Side-chain replacements in a minibinder against an Xre family transcriptional regulator

The target is a DNA-binding Xre family transcriptional regulator from Pseudonocardiaceae.

Target sequence: MQIEWRLRKVMASRDIWSATELRELLMQRVGFEISLQSVSDLVKKQPVQVKMATLQALCTTLQCTPNELFGIDTPRDVSLVEPDDAKSRDET

Starting binder sequence: QSLYRQAALFDSPEERVRFFKERGATREDLEEVERKWEQERDSPDEEGRRFLEELMRNMERALEES

All structures are predicted, and every effect on binding is computed from them rather than measured.

The first step applies R5G/E47R/F51W to the starting binder, which serves as the reference (the best design so far), and the modelled interaction becomes far weaker. Originally, binder Arg5 in helix 1 hydrogen-bonds to the backbone of target Ser13, while in helix 4 Glu47 forms a salt bridge with target Arg8 and Phe51 rests on target Ala12 and Trp17. The variant has no reliable pose, so charge repulsion between the new Arg47 and target Arg8 is only one possible cause.

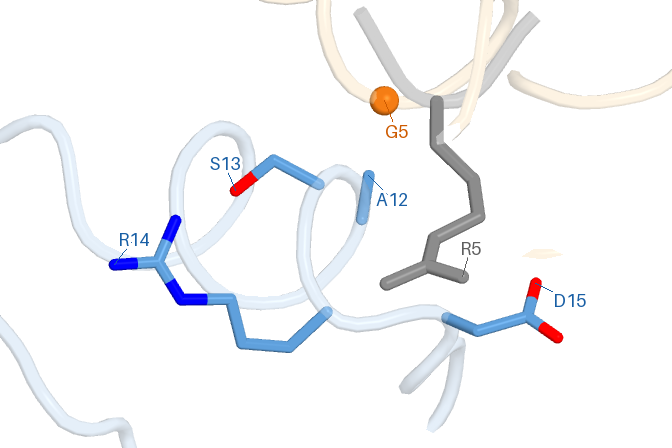
R5G, laid onto the earlier pose, near target Ser13 and Asp15, with the old side chain gray, the new one orange and target residues blue. The close-ups each come from a single predicted structure, whose polar contacts are dashed; some don't hold up in repeat predictions, and the text doesn't count them.

F51W alone weakens the modelled interaction. The larger ring keeps target Ala12 and Trp17 and adds Arg8, but binder Gln1, Ala8 and Leu9 each lose a contact, two of them hydrogen bonds. The extra bulk may unsettle the neighbouring helix 1.

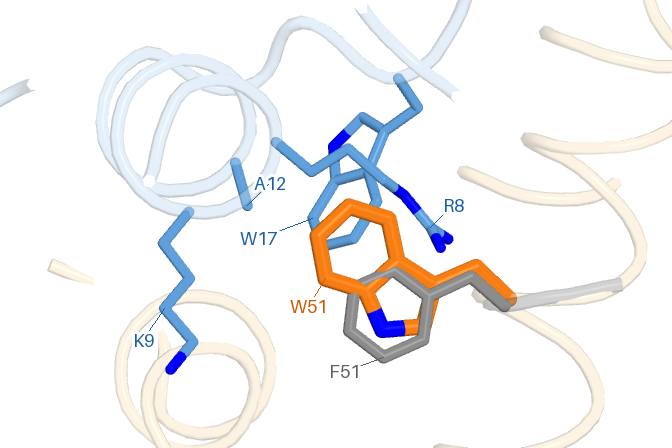
F51W near target Arg8, Ala12 and Trp17, with the old binder laid onto the new pose.

With R5W/D11W/G48D, the modelled interaction is much weaker. The replacements remove binder Arg5 and the salt bridges from loop residue Asp11 to target Arg6 and Lys9, and put a charge in helix 4 where Gly48 grazes target Arg8 and Trp17. No dependable pose emerges, and their effects cannot be separated.

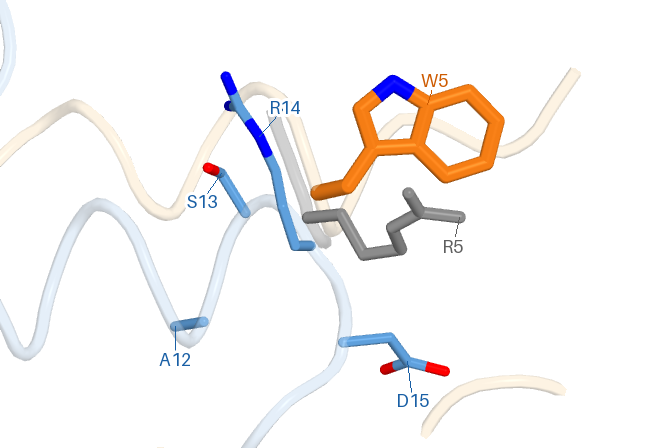
R5W, laid onto the earlier pose, near target Ser13 and Asp15.

R5Q strengthens the modelled interaction and becomes the reference. Binder Gln5 still lies against target Ser13 and Asp15, though without the hydrogen bond to Ser13, and binder Tyr4 gains packing on Asp15. These small shifts do not clearly explain the gain.

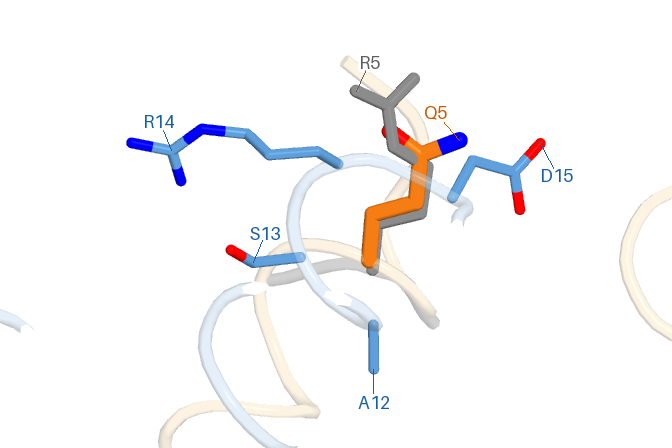
R5Q near target Ser13 and Asp15.

The next step, S12T/P44M/G48M, makes the modelled interaction stronger, and all three replacements are carried forward. Binder loop position 12 has no lasting target contact before or after. Met44, also in a loop, reaches target Trp17, which proline did not, and Met48 spreads across target Arg8, Met11, Ala12, Trp17 and Val43. Binder Gln5 also picks up the hydrogen bond to target Ser13. Flexible, nonpolar methionines plausibly suit this largely hydrophobic patch, although this step cannot apportion the credit.

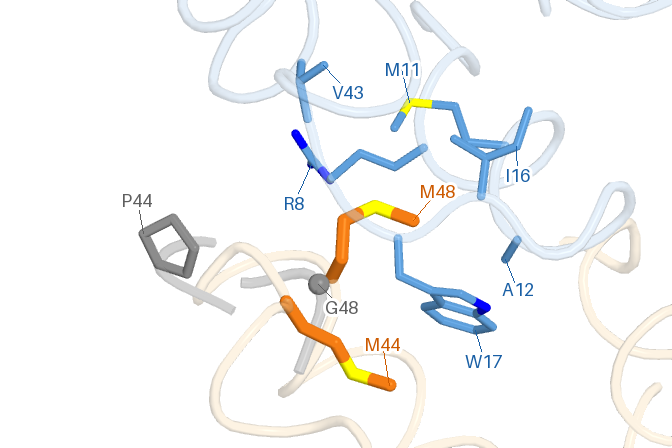
G48M and P44M near target Arg8, Met11, Ala12, Trp17 and Val43.

Reversing the earlier replacement with Q5R leaves the modelled interaction essentially unchanged, and Gln5 stays. Arginine keeps the hydrogen bond to target Ser13 and adds packing on Asp15, while binder Tyr4 loses its hold on target Asp15 and Trp17. The advantage of glutamine thus appears to depend on the surrounding sequence.

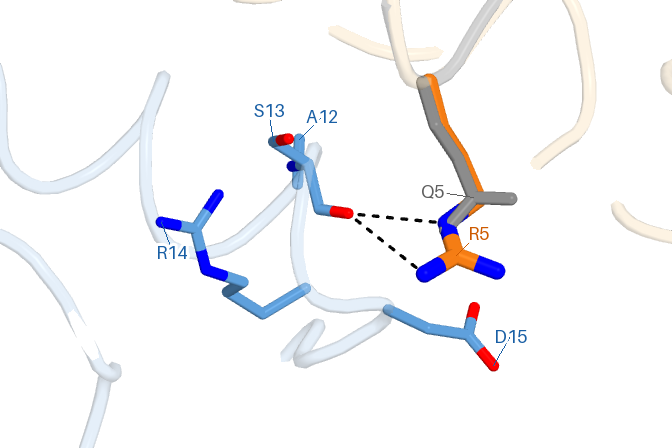
Q5R near target Ser13 and Asp15, with the old binder laid onto the new pose.

L9F yields a weaker modelled interaction. In helix 1, binder Leu9 packs against target Lys9, Val10 and Ser13, and its backbone hydrogen-bonds to target Arg6. Phenylalanine trades Ser13 for Glu68, and binder Ala8 also loses Ser13. The flat ring probably fits this site less well than branched leucine.

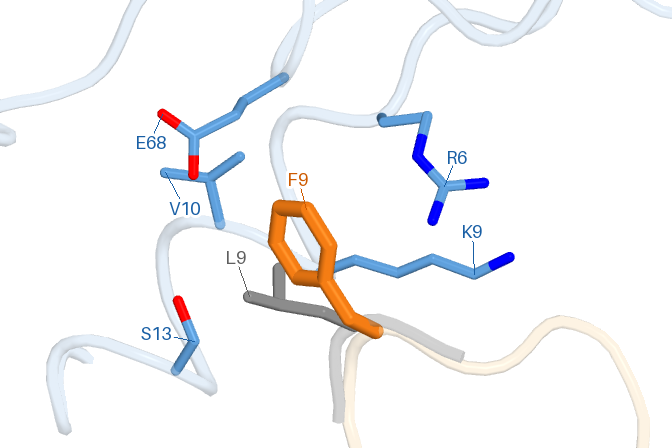
L9F near target Arg6, Lys9, Val10, Ser13 and Glu68.

The modelled interaction weakens when M48G restores glycine. The broad methionine footprint shrinks to a slight touch on target Arg8 and Trp17, and a regained salt bridge from binder Asp45 to target Arg8 does not compensate. This single replacement shows that Met48 contributes, presumably by filling space that glycine leaves empty.

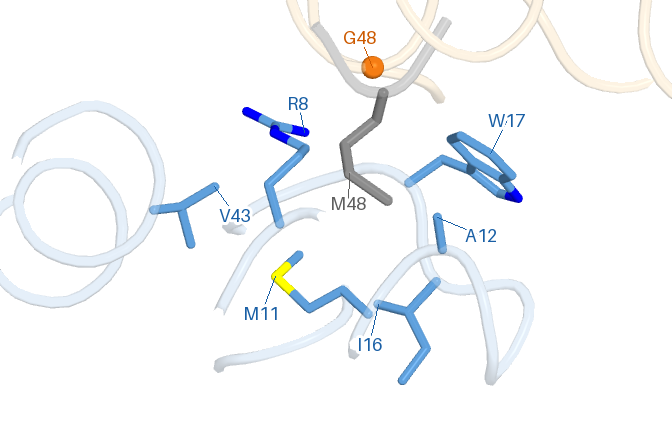
M48G near target Arg8, Met11, Ala12, Trp17 and Val43.

K36V/M44K/D45N also gives a weaker modelled interaction. In binder helix 3, Val36 still meets target Trp17 but cannot make the salt bridge that Lys36 forms with target Asp15. In the loop, Lys44 gives up methionine's packing on Trp17, and Asn45 keeps target Ser18 and Ala19 but loses a backbone-to-backbone hydrogen bond with Trp17. Any of these losses could matter.

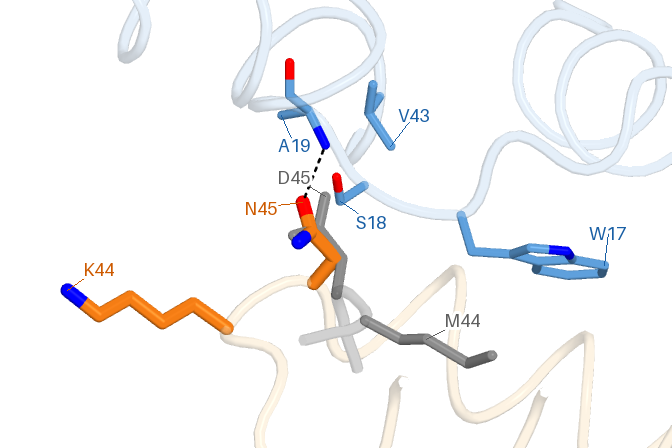
D45N and M44K near target Trp17, Ser18 and Ala19.

A8V weakens the modelled interaction sharply. Like alanine, valine in helix 1 touches target Ala12 and Ser13, but adjacent binder Leu9 loses its hydrogen bond to target Arg6 and its packing on Lys9 and Val10. The helix seems to sit too close to the target to accommodate a branched side chain here.

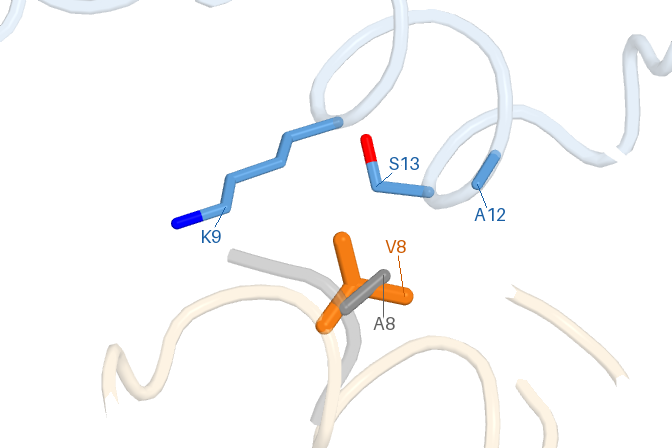
A8V near target Lys9, Ala12 and Ser13.

L55W leads to a far weaker modelled interaction. Binder Leu55 in helix 4 only brushes target Trp17 in the reference, whereas tryptophan packs on both Trp17 and Ala12. Meanwhile binder Met48 loses target Val43, and binder Phe51 moves from target Ala12 to Arg8. The large ring may gain its contacts by displacing better-placed neighbours.

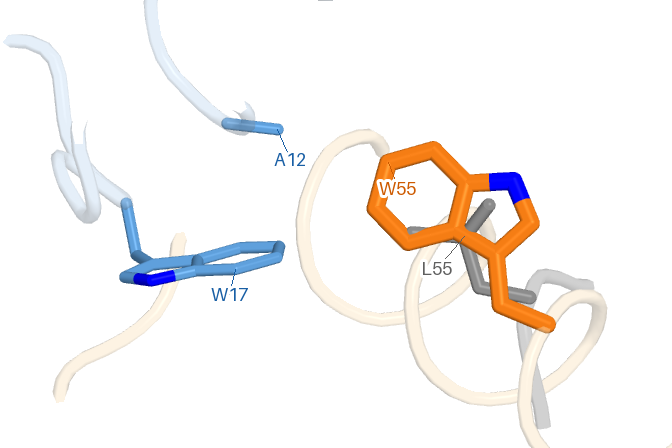
L55W near target Ala12 and Trp17.

After Q5R/E47A/M48T, the modelled interaction is far weaker. Binder Ala47 lacks the glutamate's packing on target Lys44. Thr48 hydrogen-bonds to target Arg8 and keeps Trp17 but leaves Met11, Ala12 and Val43, while binder Asp45 loses its contacts with target Trp17 and Ser18. Since Q5R alone is neutral, the helix 4 replacements are the likelier cause, perhaps because short, polar threonine covers the hydrophobic patch poorly.

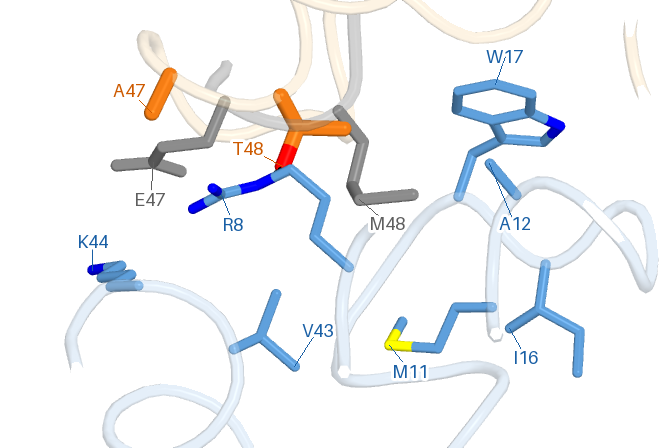
M48T and E47A near target Arg8, Met11, Trp17, Val43 and Lys44.

F51Y makes no appreciable difference to the modelled interaction and is not retained. Binder Tyr51 lies on target Lys9 and Ala12, just as phenylalanine does in the reference. The hydroxyl appears to be tolerated without finding a partner.

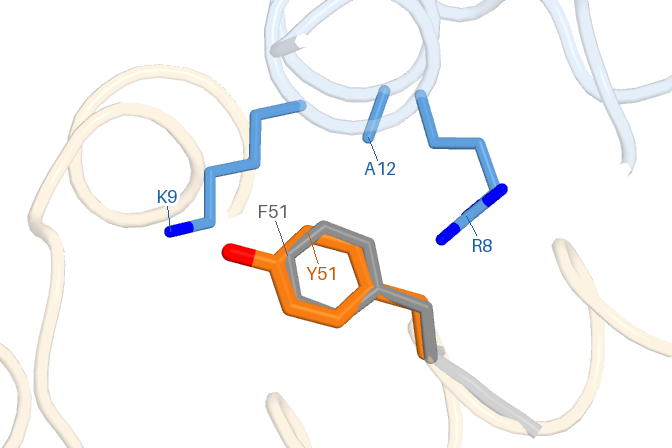
F51Y near target Arg8, Lys9 and Ala12.

The modelled interaction gets weaker with L9Y. Binder Tyr9 adds hydrogen bonds to target Arg6 and the backbone of Glu68, but gives up packing on target Lys9 and Ser13. Both aromatic replacements here reach Glu68 and lose Ser13, suggesting that leucine's fit is worth more than additional polar contacts.

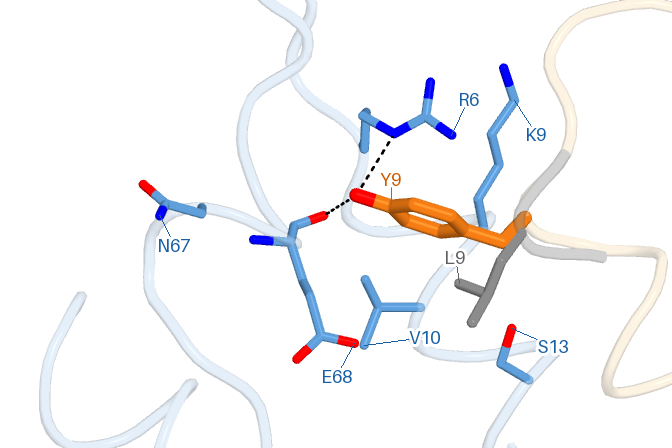
L9Y near target Arg6, Lys9, Val10, Ser13 and Glu68.

Q5H/F10Y/D11G leaves the modelled interaction about level, so the reference stands. Binder His5 hydrogen-bonds to target Asp15 instead of Ser13, binder Tyr4 loses target Asp15 and Trp17, and loop position 10 remains barely in touch with target Lys9. Binder Gly11 forfeits the salt bridges to target Arg6 and Lys9, but also removes a negative charge near target Glu4. Gains and losses may offset one another.

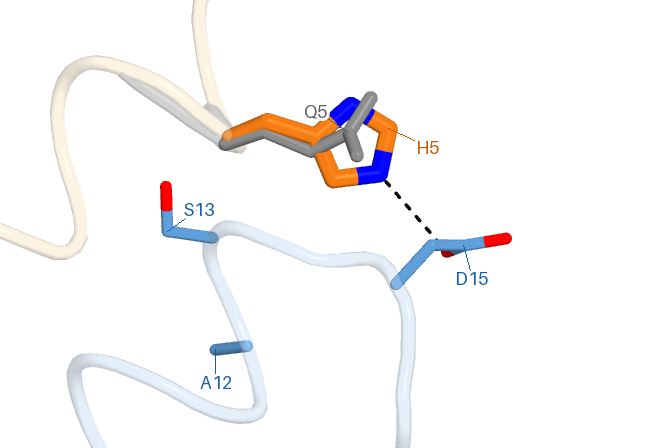
Q5H near target Ser13 and Asp15, with the old binder laid onto the new pose.

With M48L, the modelled interaction holds roughly steady, and methionine is kept. Binder Leu48 covers target Arg8, Met11 and Trp17 but not Ala12 or Val43. A sizeable nonpolar side chain on those first three residues appears sufficient.

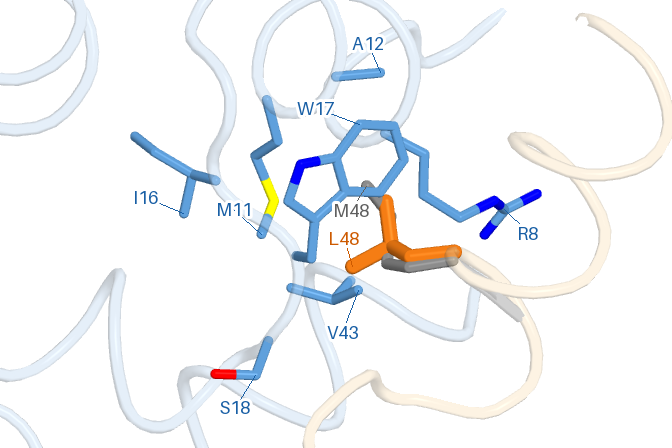
M48L near target Arg8, Met11, Ala12, Trp17 and Val43.

The best design overall comes from the fifth step and carries R5Q/S12T/P44M/G48M. Its modelled interaction is far stronger than that of the starting binder, and its interface is predicted with confidence.

Final binder sequence: QSLYQQAALFDTPEERVRFFKERGATREDLEEVERKWEQERDSMDEEMRRFLEELMRNMERALEES

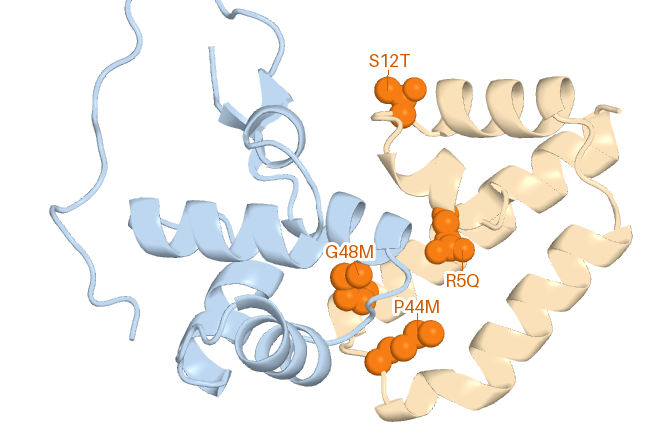
The whole final complex, with the target pale blue, the binder pale orange and side chains that differ from the start as orange spheres.

The predictions favor a binder that covers target Trp17 and the adjoining Arg8, Met11 and Ala12 with nonpolar side chains. Binder position 48 is best served by methionine or leucine, with Tyr4, Lys36, Met44 and Leu52 also gathered around target Trp17. Along the target helix bearing Lys9 to Ser13, the models prefer a small alanine at binder position 8, leucine at 9, and phenylalanine or tyrosine at 51. Binder position 5 accepts glutamine or arginine against target Ser13, and histidine in the one combination tried. The salt bridge from binder Lys36 to target Asp15 and the backbone hydrogen bond from binder Asp45 to target Trp17 seem worth keeping, though neither is tested alone, while the salt bridges of binder Asp11 may be dispensable.

The same predictions argue against valine at binder position 8, aromatic rings at 9, tryptophan at 51 or 55, and glycine or probably a short polar residue at 48. On this surface, new contacts made by a larger side chain often come at the expense of those that already seat the binder's helices.